# Designing a Minibinder for a Chloroplast Superoxide Dismutase

The target is chloroplastic superoxide dismutase [Fe] 3 from flowering plants (Mesangiospermae), an enzyme family that disposes of superoxide. The patch in question poses a mixed chemical problem. Histidines, lysines and asparagines sit beside tyrosines, a tryptophan and a glutamate, and a greasier stretch of strand and loop lies to one side. A binder must bury oily surface here without stranding the polar groups next to it.

The starting point is a 79-residue minibinder with four strands and two helices. Each design below changes the current lead, meaning the best design so far. The structures are computer models, and whether a change helps, hurts or does nothing is also a computed judgement, not a laboratory measurement.

Target sequence: MSSCVVTTSCFYTISDSSIRLKSPKLLNLSNQQRRRSLRSRGGLKVEAYYGLKTPPYPLDALEPYMSRRTLEVHWGKHHRGYVDNLNKQLGKDDRLYGYTMEELIKATYNNGNPLPEFNNAAQVYNHDFFWESMQPGGGDTPQKGVLEQIDKDFGSFTNFREKFTNAALTQFGSGWVWLVLKREERRLEVVKTSNAINPLVWDDIPIICVDVWEHSYYLDYKNDRAKYINTFLNHLVSWNAAMSRMARAEAFVNLGEPNIPIA

Starting binder sequence: DEEYDVDIMLIPDDDGNYVVIFLFDHEFMEYEQKGHLIYEDGEYKFEVSRESLLAKGASDEDIEAILKRVQELIIEELQ

The predicted pose of the binder on its target:
């Protein structure tokens, strides 16, 4: 009944005669000037505020569940771009000097009125967290300690999977799905966030995340977000990372009063 | 301002066509839009929903600039 061909959209025509090379180039991100010295006011010299971290596995190590090509573009172009752009922004403005990434995200979120640096800062954090939320040979069920907390807070691992999957399928538009530890309730919860927003802006403690921006899965899964999420849970998610993050978070919370340093 | 901060990903589809996923900034936030690059009669036609871009809050002027930059990146990627 409905036609997908006719829209009120503008159309652009690109003449075939102007295109002599047809193969898509591998993503080749901007040059590496972001690692060079940055001049700040007052004579401080900063080479780069934040580096591009490599994923904790080779770019083909998540095959066949996440293709090498997806990682080459997603990490090699998009994540790198956020790092480069953030460093350029920080090179122009001393008022944000010296923050940790987490502090920078909270400061630039500005109580829901984001500053220009927020998107890049948040996306740098989100992508680092995402790569570290996966591992070769991941998925399956978590280790006993993590599983016990999931059973307590969700009733069962099956209920957690259903809640996580539903959050991912109902995240309208681009965004992220998170397993978080709520500080005051001291319980796990599934949350979803739009665009670059992450749970740090509410002081939640992230445990696992999955990227549901279409560019993160479309090459491998097309429109089948459900299959992408099922594959993430069955084959990609790092329950080792979850355990380490929960142990760190539990030590922080279990010391009683806030701000007691760990070791 | 010289250029909009736009990134693209071209994903091959059937019959020499592509799905185009592009990222653009608006009001200090980043958005993602899908379009289609259709090969017909010896040339590519780029189709994208203007209403979807307007719904993300972009002005008509921003949309024109964003789509111009997307076209430039498509041409560069296909060369």
């Amino acid at each position: 009944m409905s036609s997908c061909v006719v829209t009120t959209s503008c159309f652009y025509t690109i003449s075939d005669s102007s295109i002599r090379l047809k193969s898509p180039k591998l993503l080749n991100l901007s040059n590496q000037q972001r690692r060079r010295s940055l001049r700040s006011r007052g004579g401080l010299k900063v080479e780069a505020y934040y580096g591009l971290k490599t994923p904790p596995y080779p770019l083909d190590a998540l095959e066949p569940y996440m293709s090498r090509r997806t990682l080459e573009v997603h990490w090699g172009k998009h994540h790198r771009g956020y790092v480069d752009n953030l460093n350029k922004q920080l090179g122009k403005d001393d008022r944000l000097y010296g923050y940790t990434m987490e502090e920078l995200i909270k400061a630039t979120y500005n109580n829901g009125n984001p500053l220009p640096e927020f998107n890049n800062a948040a996306q740098v954090y989100n992508h680092d967290f995402f790569w570290e939320s996966m591992q070769p040979g991941g998925g399956d069920t978590p280790q006993k300690g993590v599983l016990e907390q999931i059973d307590k807070d969700f009733g069962s691992f099956t209920n957690f999977r259903e809640k996580f999957t539903n959050a991912a399928l109902t995240q309208f538009g681009s965004g992220w799905v998170w397993l978080v530890l709520k500080r005051e309730e001291r319980r796990l919860e599934v949350v979803k966030t739009s665009n670059a927003i992450n749970p740090l802006v509410w002081d939640d403690i992230p445990i696992i995340c999955v990227d549901v921006w279409e560019h993160s899965y479309y090459l491998d899964y097309k429109n089948d977000r459900a299959k992408y999420i099922n594959t993430f849970l069955n084959h990609l998610v790092s329950w080792n990372a979850a355990m380490s993050r929960m142990a760190r978070a539990e030590a922080f919370v279990n010391l009683g009063e806030p701000n007691i340093p760990i070791a | 301002d010289e250029e909009y901060d736009v990134d693209i990903m071209l994903i091959p589809d059937d019959d020499g066509n592509y799905v185009v996923i592009f990222l653009f900034d608006h009001e200090f936030m980043e958005y993602e839009q899908k379009g289609h690059l259709i090969y017909e009669d010896g040339e590519y036609k780029f189709e994208v929903s203007r209403e979807s871009l307007l719904a993300k809050g972009a002005s008509d002027e921003d949309i024109e600039a964003i789509l111009k930059r997307v076209q430039e990146l498509i041409i560069e990627e296909l060369q």

## Asp25 to Thr

Is the Asp25 to Thr variant predicted to strengthen or weaken binding to the target? It is predicted to strengthen it, so Thr25 joins the current lead.

Binder residue 25 is on strand 2, and neither the old side chain nor the new one makes a steady contact with the target. The visible gain is elsewhere: the binder's Glu30 picks up a side-chain hydrogen bond to the target's Asn119 as the pose shifts. The substitution removes a negative charge, but the contacts don't show how that would lead to the gain.

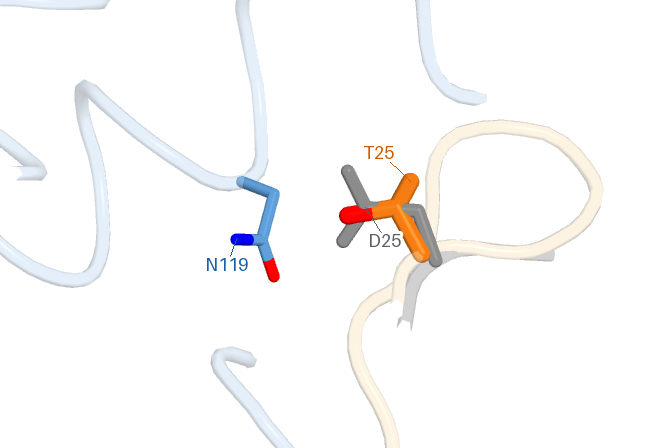
Close-up of Asp25 to Thr, with the old side chain in gray, the new one in orange and the target's Asn119 in blue. Throughout, dashed lines are the polar contacts of just the one model drawn; the text counts only contacts that most of the models share.

## Lys45 to Asp

How does Lys45 to Asp, on strand 4, change predicted binding? It leaves it about the same, and the current lead stays as it was.

Lys45 only grazes the target's Phe11, Tyr12 and Thr13. Asp45 looks busier, with a salt bridge to the target's Arg20 and a backbone-to-backbone hydrogen bond with Leu21. Its neighbours shift too: Tyr44 pairs through its backbone with Ser23, and Phe46 pairs with and packs against Leu21. Opposite charges explain the attraction to Arg20, but nothing in the contacts says why so many new ones bring no predicted gain.

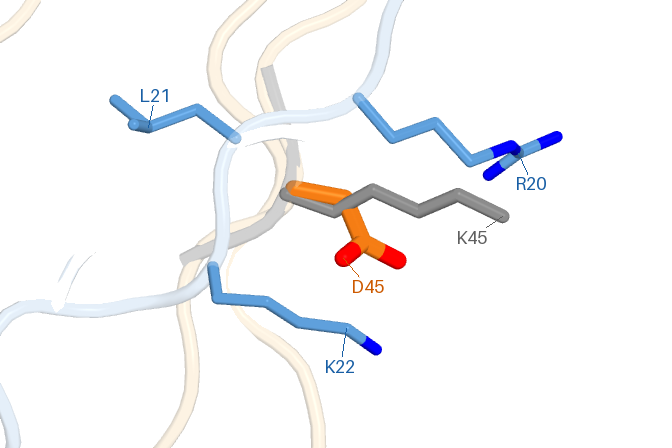
Close-up of Lys45 to Asp, with the old binder laid onto the new pose and the target's Arg20, Leu21 and Lys22 shown.

## Glu30 to Phe

Does Glu30 to Phe damage the interface between binder and target? Yes, predicted binding suffers badly, and the substitution is dropped.

Glu30, on strand 3, is a hub in the current lead. Its side chain hydrogen-bonds to the target's Tyr82, Asn119 and Gln123 and packs against Tyr82 and Trp213, while its backbone also bonds to Asn119. Phe30 keeps only the packing on Tyr82. The salt bridge between the binder's Asp7 and the target's Lys77 disappears as well. A likely reason is polarity: a phenylalanine side chain cannot replace those hydrogen bonds.

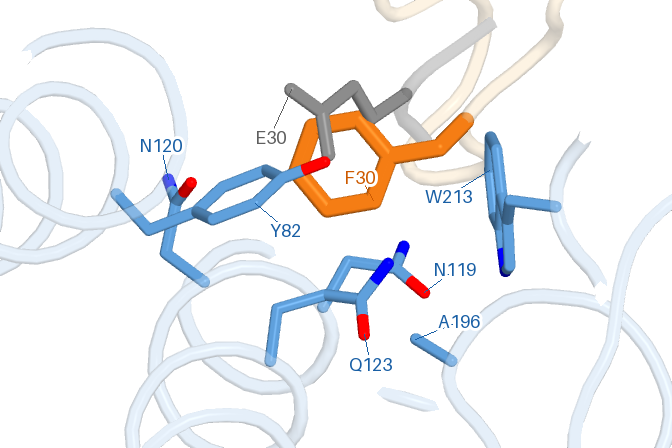
Close-up of Glu30 to Phe, with the target's Tyr82, Asn119, Asn120, Gln123, Ala196 and Trp213 shown.

## Glu32 to Asp

Is this binder improved by Glu32 to Asp, a substitution that keeps the charge? It appears not; predicted binding is far worse, and Glu32 remains.

Glu32, also on strand 3, hydrogen-bonds to the target's Ser174 and His215 and to the backbone of Glu214 and His215. It packs on Trp213 and Glu214 too, despite the like charge of Glu214 nearby. Asp32 keeps Ser174, Trp213 and the Glu214 backbone but loses both bonds to His215. Elsewhere, Met9 comes off His215 and Glu30 loses its bond to Asn119. Aspartate is shorter by one carbon, so reach is probably what is missing.

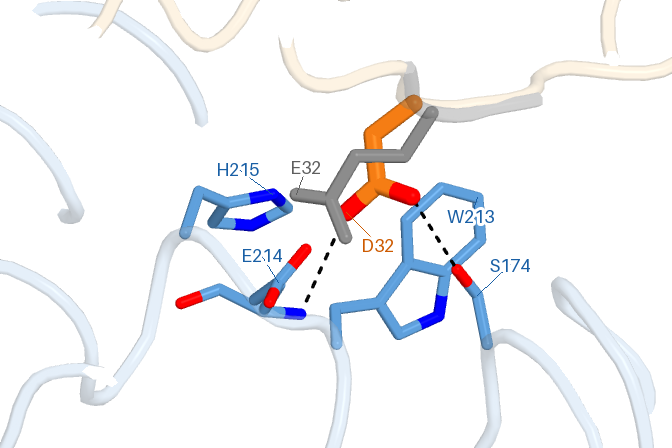
Close-up of Glu32 to Asp, with the target's Ser174, Trp213, Glu214 and His215 shown.

## Met9 to Ala, Phe46 to Met and Gln79 to Met

What's the predicted verdict on this trio? Unfavorable: weaker binding, so none of the three is kept.

Met9, on strand 1, packs against the target's Val73 and His215, whereas Ala9 makes only slight contact with Val73 and His78. On strand 4, Phe46 packs on Tyr12, and Met46 merely grazes it. Residue 79, in a loop, has no steady contact either way. Lost greasy surface at position 9, position 46 or both may explain the drop, but the design cannot separate them.

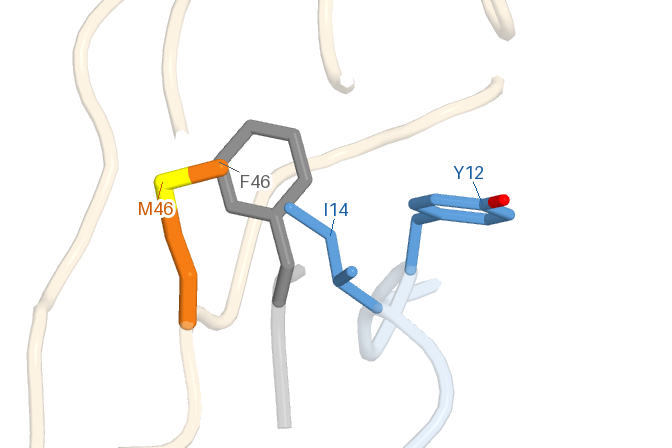
Close-up of Phe46 to Met, with the target's Tyr12 and Ile14 shown.

## Pro12 to Glu, Glu30 to Thr and Glu51 to Arg

Does this combination sacrifice binding strength? No, predicted strength is preserved, though without a gain, so the current lead stands.

Position 30 is the interesting one. Thr30 gives up the hydrogen bonds to the target's Tyr82 and Gln123 but keeps one to Asn119, along with the packing on Tyr82 and Trp213. Residue 12, on strand 1, touches nothing steadily before or after. Arg51, on helix 1, adds a glancing contact with Thr8 and Ser9. Threonine is small and still polar, which may be why it is tolerated where phenylalanine was not, although its two companions could be masking a cost.

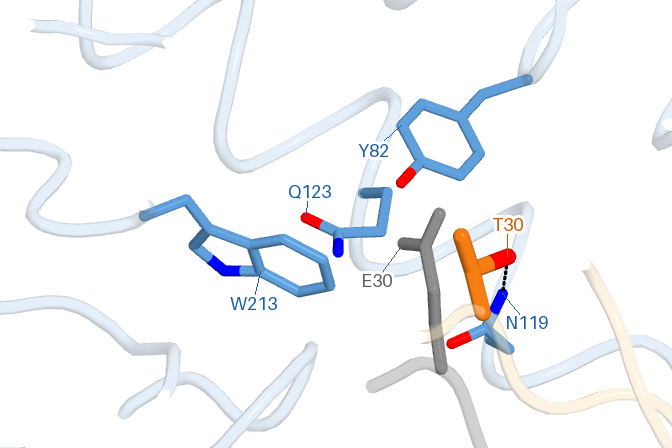
Close-up of Glu30 to Thr, with the target's Tyr82, Asn119, Gln123 and Trp213 shown.

## Glu64 to Asp

Is the Glu64 to Asp variant, on helix 2, predicted to strengthen or weaken binding? Neither; it stays about the same, and Glu64 is retained.

In the current lead, Glu64 has no steady contact with the target, and Asp64 has none either. The charge is unchanged and the side chain is only slightly shorter, so a flat result is unsurprising.

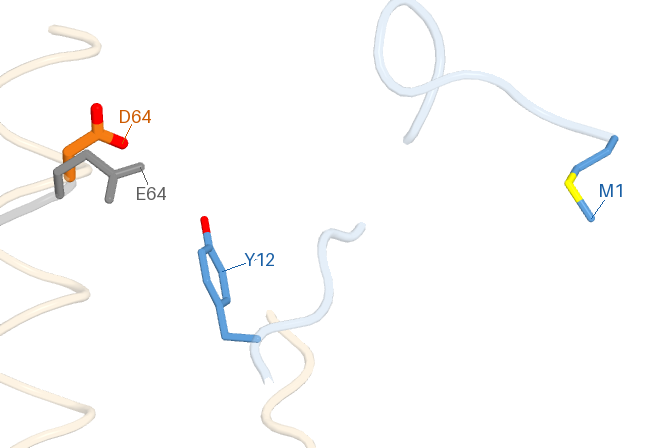
Close-up of Glu64 to Asp, with the target's Met1 and Tyr12 shown.

## Leu23 to Thr, Glu64 to Leu and Leu67 to Ala

What happens to predicted binding when these three go in together? It is impaired, and the lead does not change.

Leu23, on strand 2, packs against the target's His78, Trp213 and His215; Thr23 holds on to Trp213 alone. On helix 2, Leu64 and Ala67 both gain packing on Tyr12. The salt bridge from the binder's Asp7 to Lys77 is lost. Threonine is smaller and more polar than leucine, so the thinner contact at position 23 is a plausible cause, but this set does not isolate it.

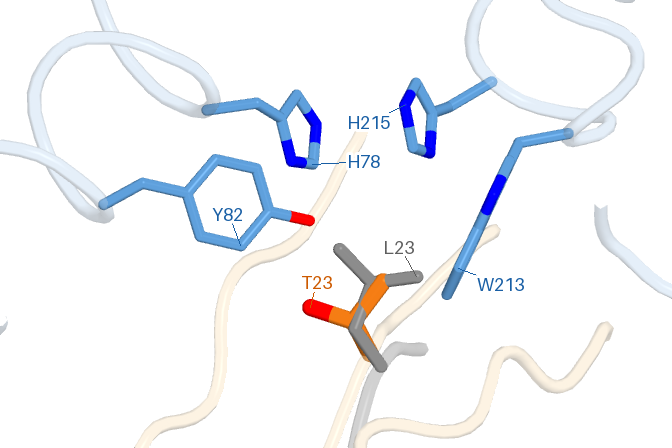
Close-up of Leu23 to Thr, with the target's His78, Tyr82, Trp213 and His215 shown.

## Ile21 to Trp

Would Ile21 to Trp, also on strand 2, harm the interface? Yes, predicted binding likely suffers, and by a large margin. Ile21 stays.

The residue's own contacts look the same: both side chains pack on the target's Glu214, His215 and Tyr218. The losses are around it. Met9 and Leu23 both come away from His215, and Glu30 loses its hydrogen bond to Gln123. Tryptophan is much bulkier than isoleucine, so it probably pushes its neighbours out of place.

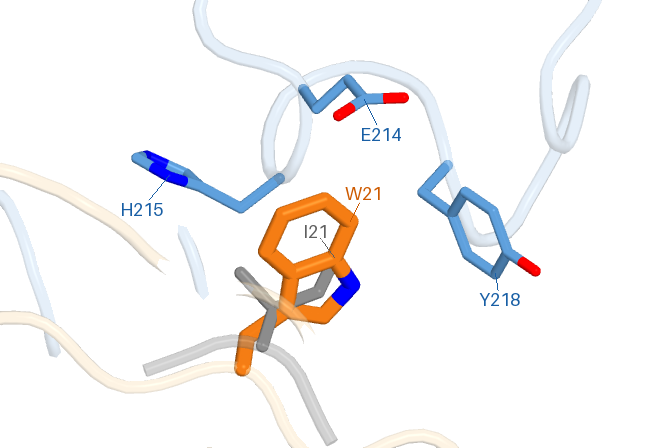
Close-up of Ile21 to Trp, with the target's Glu214, His215 and Tyr218 shown.

## Leu10 to Tyr, Glu32 to Asp and Gly42 to Val

Is the binder improved by this set? It appears not; predicted binding is far worse, and the current lead survives intact.

Here the model finds no placement on the target that it can trust, so there are no new contacts to interpret. In the lead, Leu10 on strand 1 and Gly42 in a loop touch nothing steadily, while Glu32 holds its network around Ser174, Glu214 and His215. Glu32 to Asp was already costly alone and may account for much of this, but any share due to the other two is unknown.

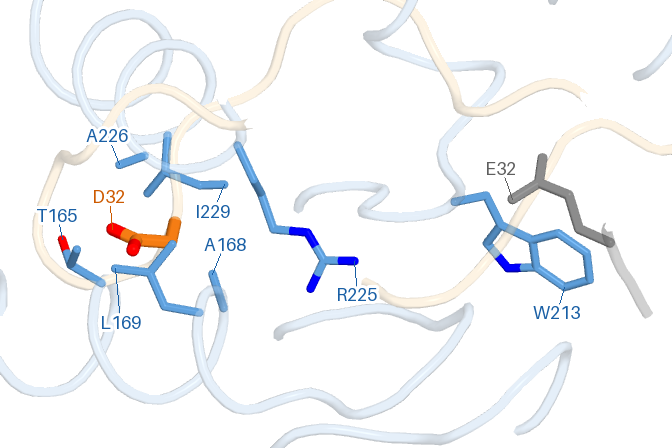
Close-up of Glu32 to Asp, with the variant laid onto the earlier design's pose and target residues including Trp213, Arg225 and Ile229 shown.

## Leu23 to Ile

What's the verdict on Leu23 to Ile, this time with no other change? Unfavorable: weaker predicted binding, so leucine keeps its place.

Ile23 still packs on the target's His78 and His215 but loses Trp213, and the salt bridge between Asp7 and Lys77 goes too. The two side chains are equally greasy and equal in size, differing only in where they branch. Shape therefore seems to matter at this spot.

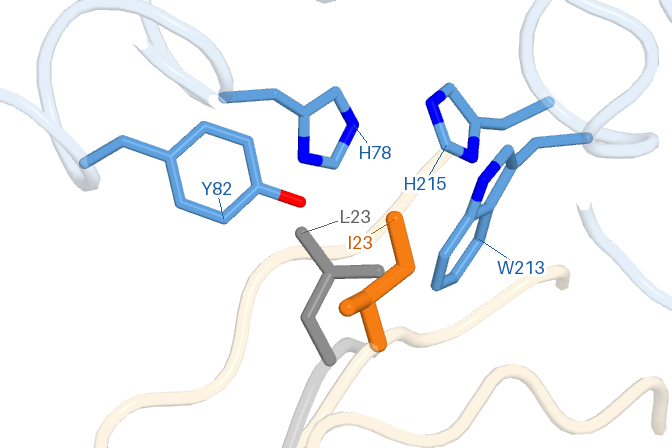
Close-up of Leu23 to Ile, with the target's His78, Tyr82, Trp213 and His215 shown.

## Asp7 to Met

Does Asp7 to Met, on strand 1, sacrifice binding strength? No, predicted strength improves, and Met7 enters the current lead.

This swaps one kind of chemistry for another. Asp7 forms a salt bridge with the target's Lys77 and both hydrogen-bonds to and packs on His78. Met7 gives up the polar links and packs on His78 and Tyr82. Next door, Ile8 gains a backbone hydrogen bond to His78, and Met9 now packs there as well. A plausible reading is that a long, greasy side chain suits these two aromatic rings better than a charge does.

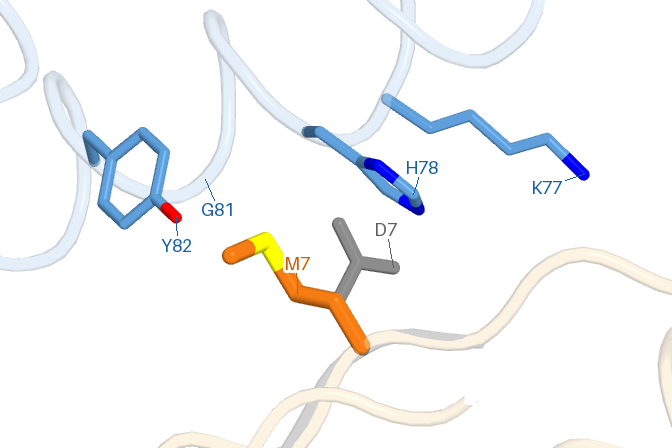
Close-up of Asp7 to Met, with the old binder laid onto the new pose and the target's Lys77, His78, Gly81 and Tyr82 shown.

## Asp5 to Asn, Phe28 to Asn and Glu64 to Leu

Is this triple variant predicted to strengthen or weaken binding? To strengthen it, and all three substitutions are carried forward.

Asp5, in a loop, only brushes the target's Asn85 and Asn120, while Asn5 hydrogen-bonds to Asn85. Phe28, in another loop, packs on Pro116; Asn28 keeps that and adds a hydrogen bond to the backbone of Pro114. On helix 2, Leu64 packs on Ile14, where the binder's Arg50 now packs too. Each new contact makes chemical sense, polar with polar and greasy with greasy, but the credit cannot be divided among them.

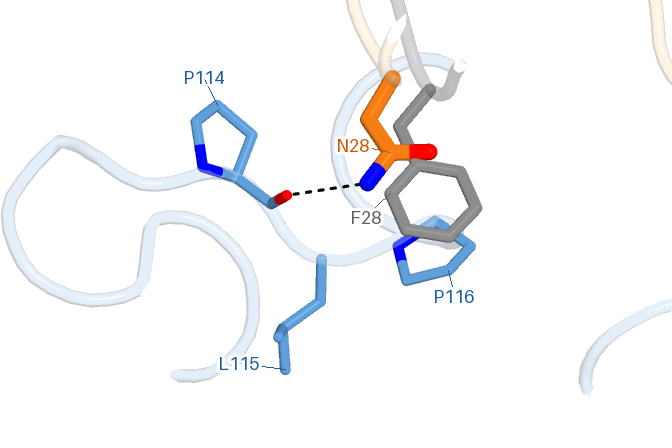
Close-up of Phe28 to Asn, with the target's Pro114, Leu115 and Pro116 shown.

## Glu43 to Val

How does Glu43 to Val, on strand 4, affect predicted binding? It is unchanged, and Glu43 remains.

Glu43 makes only faint contact with the target's Lys22 and Ser23, and Val43 has no steady contact at all. Arg50 also loses its packing on Ile14. With so little contact there to begin with, there was probably little to lose.

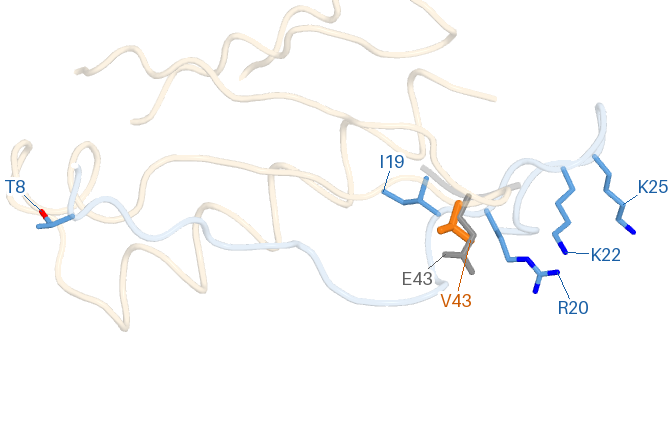
Close-up of Glu43 to Val, with the target's Thr8, Ile19, Arg20, Lys22 and Lys25 shown.

## Ile75 to Gln

Does Ile75 to Gln, on helix 2, damage the interface? No, predicted binding likely holds, though it doesn't improve, so Ile75 stays.

Ile75 packs on the target's Leu27. Gln75 instead grazes Ser18 and Ile19, and Arg50 again comes off Ile14. Trading a greasy side chain for a polar one might be expected to cost something here; the contacts don't explain why it doesn't.

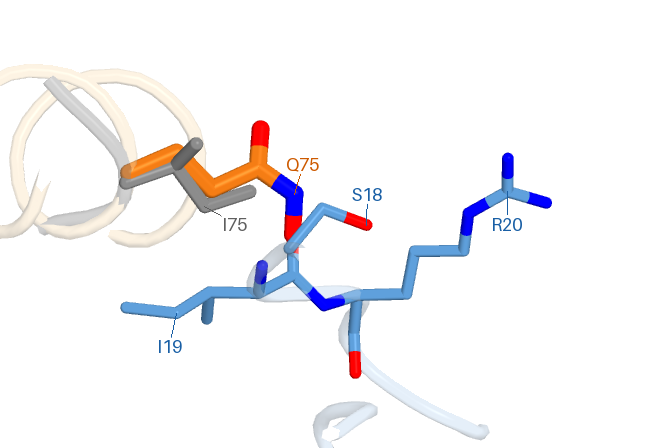
Close-up of Ile75 to Gln, with the old binder laid onto the new pose and the target's Ser18, Ile19 and Arg20 shown.

## The best design

The best design is the one that introduced Asn5, Asn28 and Leu64 on top of Thr25 and Met7. It is predicted to bind far better than the starting design, and its modelled interface is confident.

Final binder sequence: DEEYNVMIMLIPDDDGNYVVIFLFTHENMEYEQKGHLIYEDGEYKFEVSRESLLAKGASDEDILAILKRVQELIIEELQ

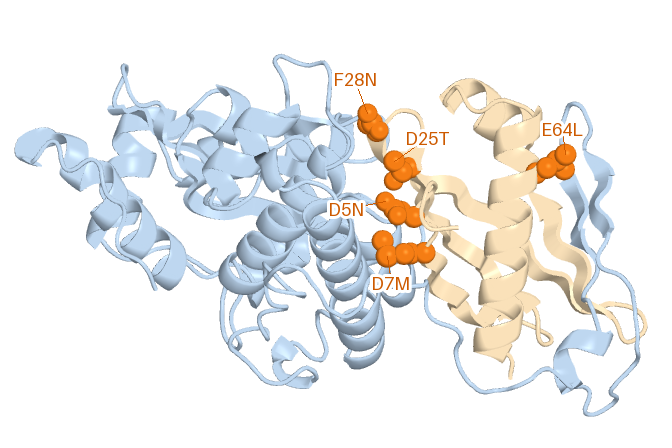
The whole final complex, with the target in pale blue, the binder in pale orange and the side chains that differ from the start as orange spheres.

## What this target wants from a binder

The predictions favor a binder whose first three strands carry the interface. Position 32 wants glutamate, which reaches the target's Ser174, Glu214 backbone and His215; aspartate did badly alone and again in company. Position 30 wants a side chain that can hydrogen-bond near Asn119. Glutamate serves well, threonine held up alongside two other changes, and phenylalanine failed.

Around those polar anchors, the predictions favor greasy side chains of the right shape. Position 23 prefers leucine: isoleucine alone was worse, and threonine was worse as part of a set. Position 21 prefers isoleucine to the oversized tryptophan. Position 7 does better with methionine than aspartate, against His78 and Tyr82. Methionine at position 9 probably matters too, though alanine was tried there only with other changes.

At the edges, asparagine at positions 5 and 28 and leucine at 64 look helpful as a group, with their separate shares unknown. Threonine at 25 is favored for reasons the contacts don't reveal. Positions 43, 45 and 75 tolerated the single changes tried, so they offer room to vary but little evidence of gain.

What to avoid, then, is a side chain that cannot hydrogen-bond at 30, a shortened acid at 32, and bulk at 21 that disturbs its neighbours. New contacts alone are not a reliable guide either: Asp45 gained several without any predicted benefit.